A nanobody against a Rieske-like domain from Ferrimonas balearica

This site on the Rieske-like [2Fe-2S] domain-containing protein from Ferrimonas balearica posed a problem of mixed chemistry. Its strands and loops presented leucines, a valine and a histidine along with charges of both signs, so a binder had to cover greasy surface without stranding charged groups away from water. All structures here were predicted, and each outcome reflects a computed score for the interface, with nothing measured.

The target sequence: MPWIPLPPADLPSLPNHLQLSQTFPDLLLYQDPYSHRLYAMHNRNPLNLAEALMDGVVVHLGEHPVLAIADAHFALATGDCLELPAMALPVVPTRRWQQQMEIYLPSH

The starting nanobody: DVQLQASGGGSVQAGGSLRLSCVASQNLSNFPAMGWYRQVPGSQRERVALIYGDLIYYAGSVEGRFTISRDNAKNSIYLQMNNLKPEDSAVYYCRAAEDDEYWGQGTQVTVSS

This is the structural model for those sequences.
Amino acid sequence: MPWIPLPPADLPSLPNHLQLSQTFPDLLLYQDPYSHRLYAMHNRNPLNLAEALMDGVVVHLGEHPVLAIADAHFALATGDCLELPAMALPVVPTRRWQQQMEIYLPSH
Amino acid sequence: DVQLQASGGGSVQAGGSLRLSCVASQNLSNFPAMGWYRQVPGSQRERVALIYGDLIYYAGSVEGRFTISRDNAKNSIYLQMNNLKPEDSAVYYCRAAEDDEYWGQGTQVTVSS
């Protein structure tokens, strides 16, 4: 089954930063403090390997969170880079199922 | 499964206008990102316009001439293209995205001088 329950201890709490999952290697998580939506992505910076995605700051442009890093802005919902159309975060789908957060990891 | 149907292309003289339409098979509120891309044969597809939530971005080459818009009641996005130039000739594709992305089949725009 490609949908996997996220343990409650992995739920991120930082309001402006990504957090590394304690359970899943290379998984970064962010929970929007306003909408309560969970966002997930693989921990791979599409711009520069020297600057980690965890160094970025999550800000809201309008109603939607973006990751601000290295003068670029990445939409957390889709991974799109607003400045550089060829770049994208490797987003991981999430859902709420029966009051539980799940992530989509088809190889797990 | 999500389907996007693009339409509104055609031939027009330089300086003219066209309005592209893209109808989604699902409610547009499901897609935080929507946009228009274009491709000339032999080149990579380039982003022309992006809506992300309430934010709108344009490629520099079309800013001030093109306007992207959304009509949630009709499950549609549009691209109003004014003051068209021969270099705007391309196949235009609409995109709607959340975790997955979906593309329209394309609509040809041809601008003659």

Numbering runs sequentially along each chain, without an antibody scheme. At the start, the nanobody's CDR2 laid Tyr52 against the target's His64, Val66, Ala75 and Ala77. In CDR3, Arg95 formed a salt bridge with the target's Asp80, and Asp99 with its Arg37. Framework Arg47 hydrogen-bonded to the target backbone at Cys81 and Leu82.

The first candidate had valine in place of Gly53 in CDR2 and aspartate in place of Glu98 in CDR3, and it scored far above the start. Gly53 had only grazed the target's His64, whereas valine packed against it. Glu98 had brushed the target's Arg37, whereas aspartate formed a salt bridge. The binder's Leu50, Tyr52 and Tyr57 also gained packing, on the target's Leu82, Leu61 and Glu83 respectively. Either change could have helped, and both were carried into the working design.

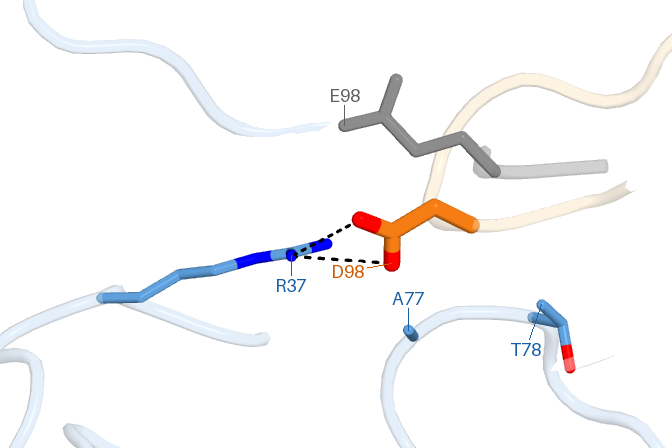
Aspartate (orange) in place of Glu98 (gray), with target residues Arg37, Ala77 and Thr78 (blue). Each close-up shows one of several predicted models, with close polar atoms joined by dashes; the description keeps to bonds found in a majority of the models.

Alanine in place of Leu50, in CDR2, gave a large predicted loss. Leucine had rested on the target's Leu82, but alanine made no steady contact, and the binder's Tyr57 lost its packing on the target's Glu83. A methyl group was probably too short to bury that hydrophobic surface. Leu50 stayed.

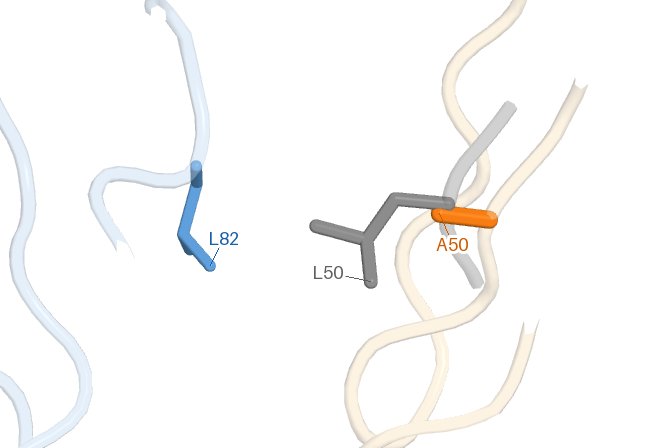
Alanine in place of Leu50, beside the target's Leu82.

With glycine in place of Tyr52 and tryptophan in place of Asp99, the next candidate ranked far worse and was dropped. No reliable binding pose emerged. The tyrosine had by now covered the target's Leu61, His64, Ala75 and Leu82, and the aspartate had paired with its Arg37. An aromatic ring and a charge were removed together, so the blame could not be divided.

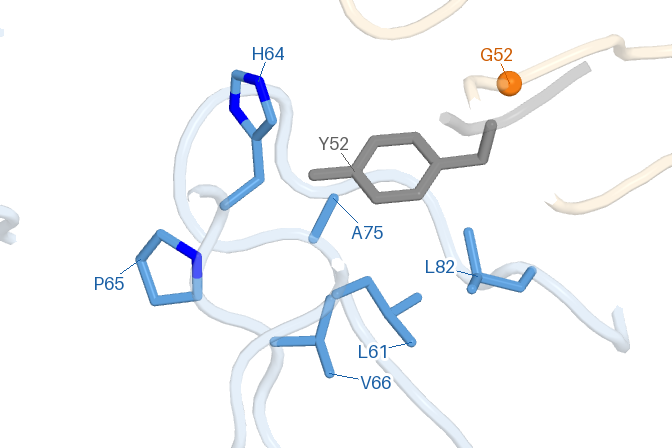
Glycine in place of Tyr52, overlaid on the earlier pose near target Leu61, His64, Ala75 and Leu82.

Aspartate in place of Tyr52 with threonine in place of Val53 was far inferior by the score. The prediction could not settle on a pose, and neither change was kept. Both made CDR2 more polar where it had packed on the target's His64 and nearby hydrophobic residues. Burying a carboxylate there would plausibly be costly, although threonine may have contributed.

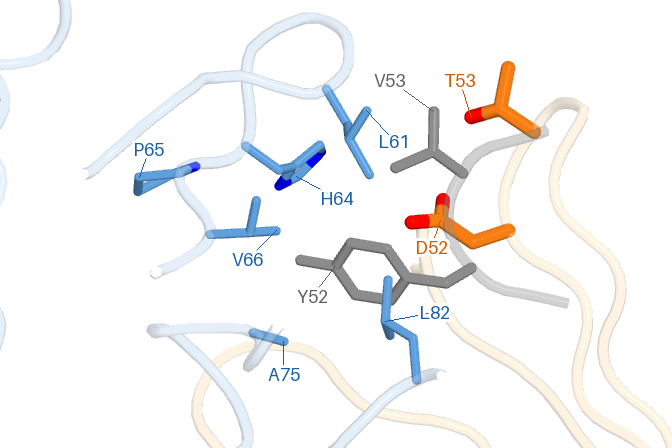
Aspartate in place of Tyr52 and threonine in place of Val53, overlaid on the earlier pose near target Leu61, His64 and Val66.

Tyrosine in place of Arg95, tried alone, scored far below the working design. Arginine had formed the salt bridge with the target's Asp80, and without it the nanobody had no dependable placement. Tyrosine can donate a hydrogen bond but carries no positive charge, which suggested that the charge pairing mattered. Arg95 remained.

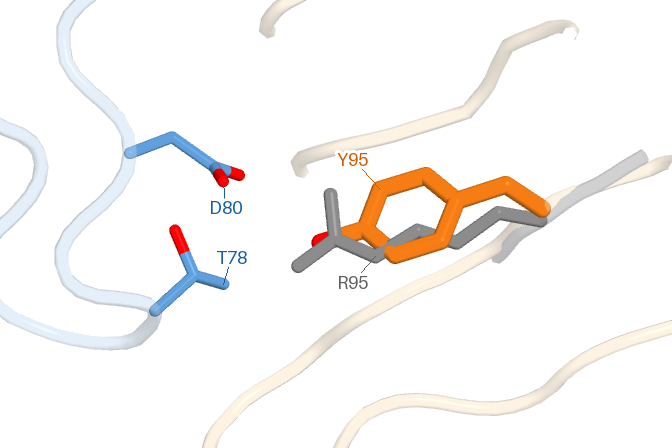
Tyrosine in place of Arg95, overlaid on the earlier pose with target Thr78 and Asp80.

Combining tyrosine in place of Arg95 with tyrosine in place of Asp98 brought a large predicted loss, again with an uncertain pose. This discarded candidate lacked the side chains that had paired those positions with the target's Asp80 and Arg37. Since the change at 95 had been so damaging alone, little could be learned about 98.

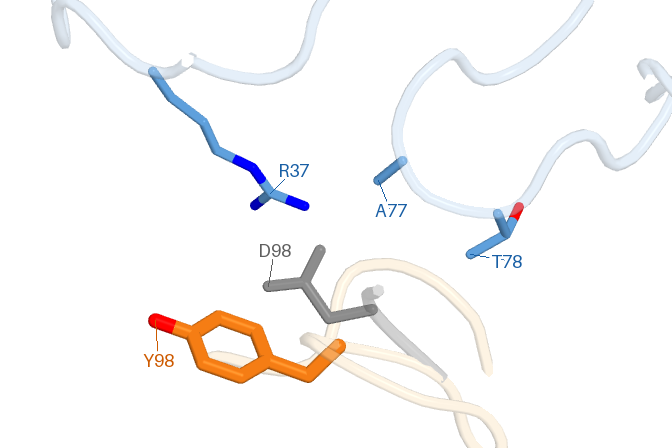
Tyrosine in place of Asp98, overlaid on the earlier pose with target Arg37, Ala77 and Thr78.

Proline in place of Arg95 ranked far worse. No convincing complex was predicted, and arginine was retained. Proline might have distorted the base of CDR3, but the simpler reading covered tyrosine too: neither could offer a positive charge to the target's Asp80.

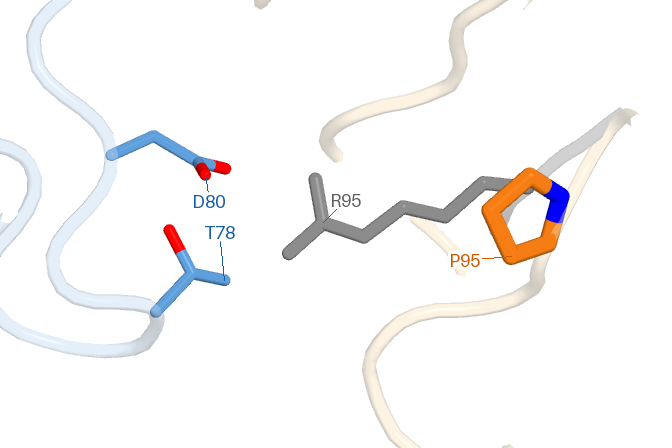
Proline in place of Arg95, overlaid on the earlier pose with target Thr78 and Asp80.

Arginine in place of Leu55, in CDR2, scored above the working design and was carried forward. Both residues packed on the target's Leu61, and no new salt bridge appeared, so the contacts did not explain the gain. Arginine can lay its hydrocarbon stem on a leucine while keeping its charged tip in water, which may be how it fitted.

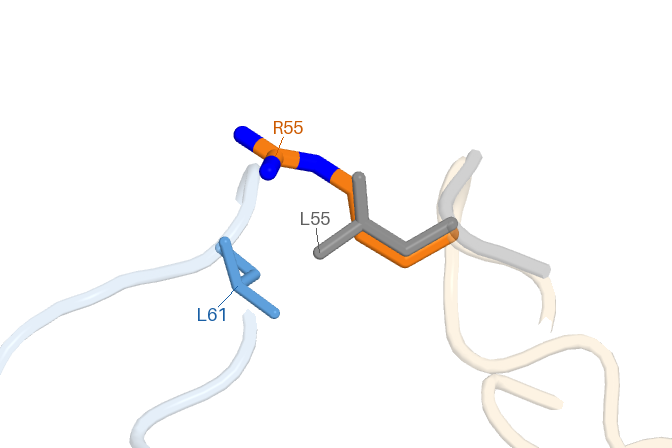
Arginine in place of Leu55, beside the target's Leu61.

Leucine in place of Arg55 together with proline in place of Ala97 proved far inferior by the score, and was set aside. The pose became unreliable. Leucine merely restored a residue that had already packed on the target's Leu61, so suspicion fell on proline. Ala97 had made only glancing contact with the target's Thr78, but proline restricts the backbone and may have reshaped CDR3.

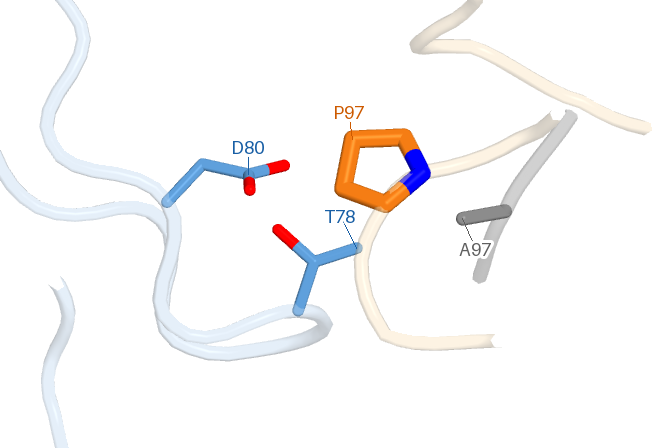
Proline in place of Ala97, overlaid on the earlier pose with target Thr78 and Asp80.

A candidate with arginine in place of Pro32, in CDR1, and arginine in place of Ala97 ranked far worse. It had no well-defined pose and was not kept. Pro32 had been packing on the target's His64, and Ala97 had sat by its Thr78. Long, charged side chains may have crowded these spots, though either change could have been responsible.

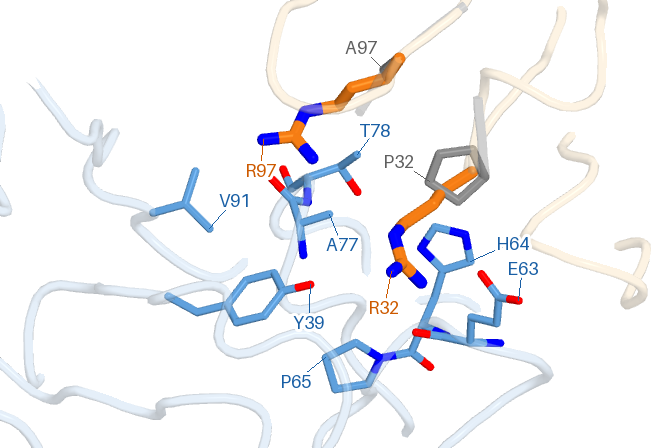
Arginine in place of both Pro32 and Ala97, overlaid on the earlier pose near target His64, Ala77 and Thr78.

Threonine in place of Tyr52 plus isoleucine in place of Asp99 produced a large predicted loss. The complex could not be placed with confidence, and the working design stood. Asp99 by this stage only skimmed the target, while Tyr52 lay across the target's Leu61, His64, Val66, Ala75 and Leu82. That made the missing ring the likelier cause, without proving it.

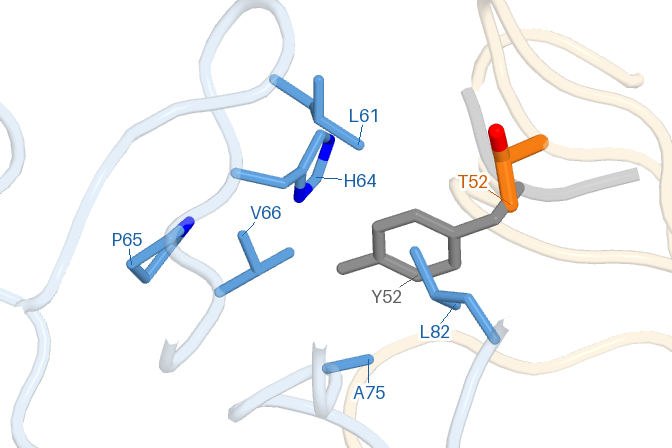
Threonine in place of Tyr52, overlaid on the earlier pose near target Leu61, His64, Val66, Ala75 and Leu82.

Phenylalanine in place of Tyr52 with proline in place of Asp100, in CDR3, was superior by the score and became the working design. Phenylalanine kept the same packing partners as tyrosine, so the hydroxyl appeared dispensable. Position 100 made no steady contact before or after, but the neighbouring Asp99 now packed on the target's Pro93 and hydrogen-bonded to the backbone of its Thr94. Proline may have steadied the loop, or the less polar ring may have suited the patch better. This candidate could not separate the two.

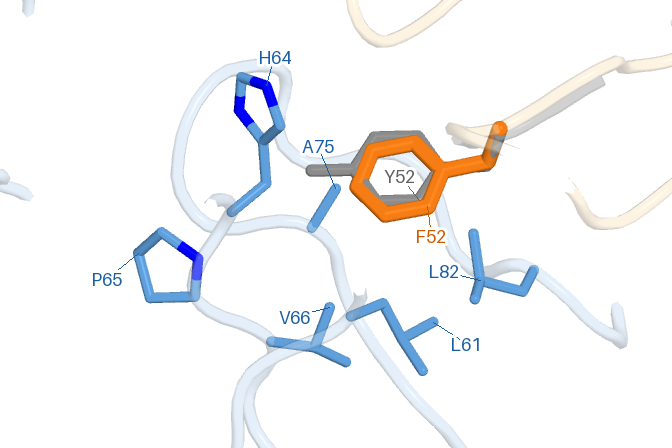
Phenylalanine in place of Tyr52, with target Leu61, His64, Val66, Ala75 and Leu82.

Valine in place of Phe52 and histidine in place of Ala97 scored far below the working design. No trustworthy pose resulted, and both were dropped. Valine was hydrophobic but probably too small to span the target surface from Leu61 to Leu82. Histidine also added bulk where alanine had sat by the target's Thr78, so the cause remained ambiguous.

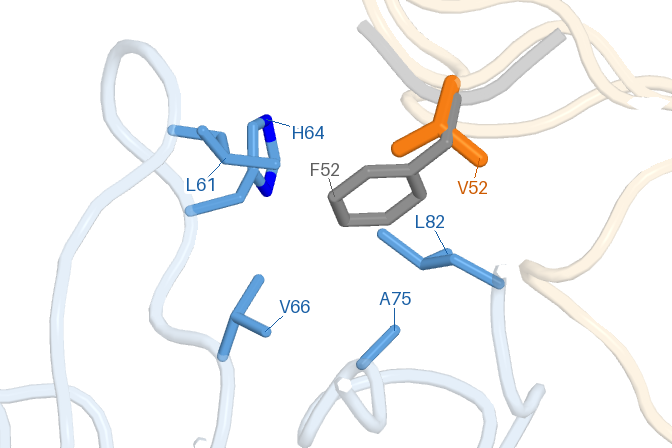
Valine in place of Phe52, overlaid on the earlier pose near target Leu61, His64, Val66, Ala75 and Leu82.

Aspartate in place of Pro32 with serine in place of Asp99 ranked far worse. Position 32 traded packing on the target's His64 for a hydrogen bond to it. Serine gave up the packing on the target's Pro93 and the hydrogen bond to its Thr94, and the binder's Val53 came off the target's Leu61. The binder's Ala33 and Ala97 gained packing on the target's Thr78, as did Leu50 on its Asp80. These new contacts apparently did not compensate, and neither change was adopted.

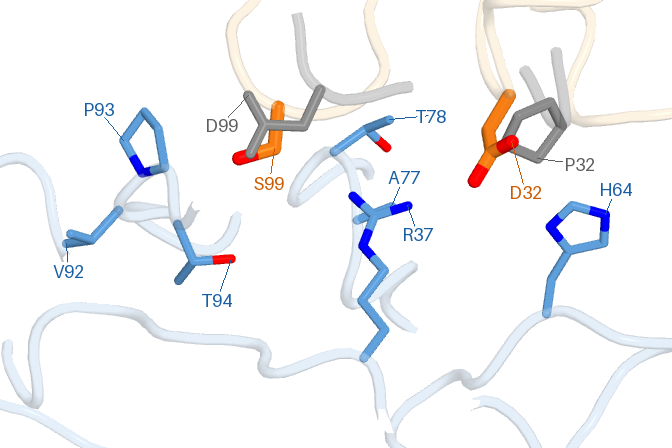
Serine in place of Asp99 and aspartate in place of Pro32, with target Arg37, His64, Pro93 and Thr94.

Methionine in place of Phe52, on its own, caused a large predicted loss. It still reached the target's Leu61, Val66, Ala75 and Leu82 but no longer packed on its His64, and the binder's Asp99 lost its backbone hydrogen bond. This was the cleanest evidence that hydrophobicity alone was insufficient. A flat, rigid ring probably fitted against the histidine better than a flexible chain, and Phe52 stayed.

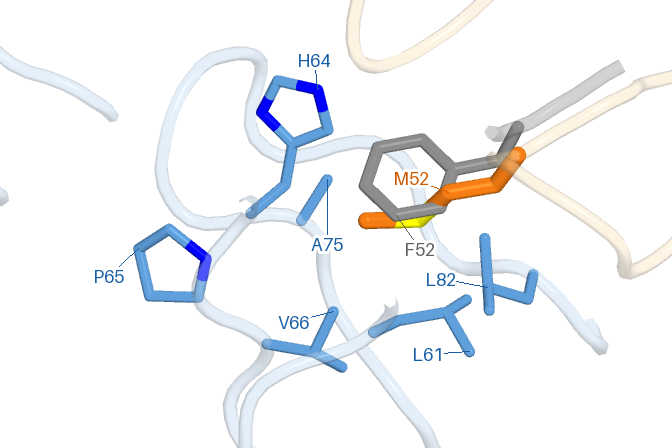
Methionine in place of Phe52, with target Leu61, His64, Val66, Ala75 and Leu82.

Glutamate in place of Asp98 was inferior by the score. The salt bridge with the target's Arg37 survived, while the hydrogen bond from the binder's Asp99 to the target's Thr94 disappeared. With the charge unchanged, the extra methylene presumably altered how the loop sat. Aspartate was kept.

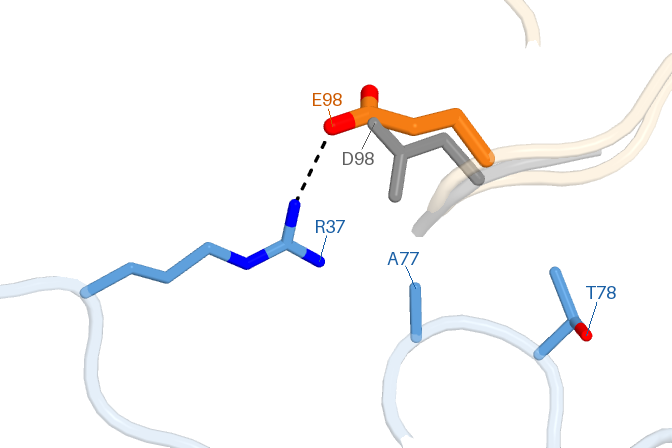
Glutamate in place of Asp98, with target Arg37, Ala77 and Thr78.

Tyrosine in place of Asp99 scored about level with the working design, which was left as it was. The ring packed on the target's Pro93, as aspartate had, but made no hydrogen bond to its Thr94. Either ring packing compensated or that bond was worth little, so its disappearance need not have caused the earlier losses.

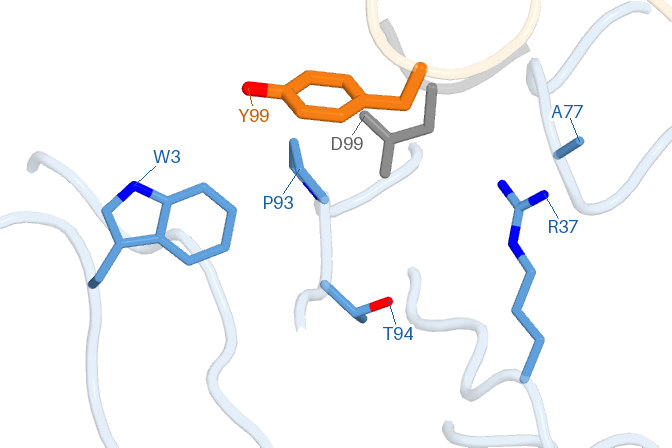
Tyrosine in place of Asp99, with target Arg37, Pro93 and Thr94.

Isoleucine in place of Phe52 with leucine in place of Tyr57 ranked far worse. The rejected candidate had no credible pose. Both original CDR2 rings had packed on the target's Leu82, and branched aliphatic side chains may have covered it less well. The result agreed with the other changes at 52, but did not establish what 57 needed.

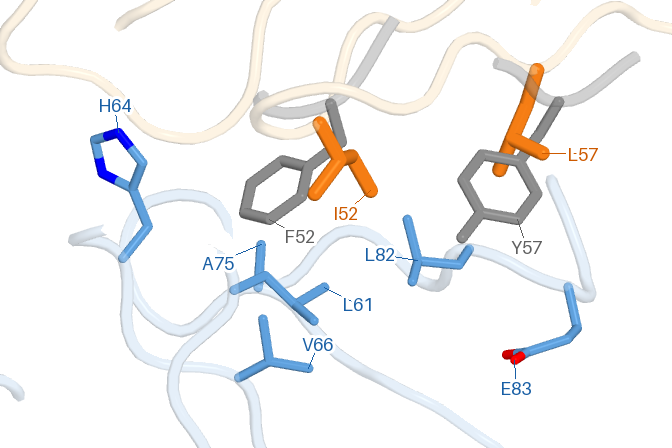
Isoleucine in place of Phe52 and leucine in place of Tyr57, overlaid on the earlier pose near target Leu61, His64, Leu82 and Glu83.

The best design overall carried Phe52, Val53, Arg55, Asp98 and Pro100. It scored far above the start, with a confidently predicted interface.

Its sequence: DVQLQASGGGSVQAGGSLRLSCVASQNLSNFPAMGWYRQVPGSQRERVALIFVDRIYYAGSVEGRFTISRDNAKNSIYLQMNNLKPEDSAVYYCRAADDPEYWGQGTQVTVSS

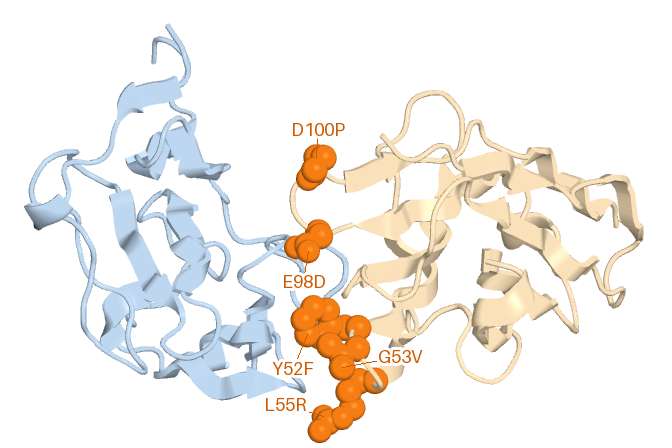
The final complex, with the target pale blue, the binder pale orange and side chains that differ from the start as orange spheres.

For this target, the predictions favored an aromatic ring at binder position 52, spread over the target's Leu61, His64, Val66, Ala75 and Leu82, and a leucine-sized side chain at 50 against its Leu82. The binder's Pro32, Val53, Arg55 and Tyr57 completed that packing, with arginine preferred to leucine at 55. Arg47 held the target's loop backbone, though it was never varied. Among the charges, the predictions favored arginine at 95 for the target's Asp80, and aspartate over glutamate at 98 for its Arg37. Position 99 accepted aspartate or tyrosine. They argued against a non-aromatic residue at 52, a shortened side chain at 50 and loss of the positive charge at 95. Less certainly, since these changes never came alone, they also discouraged proline or bulk at 97 and charge at 32.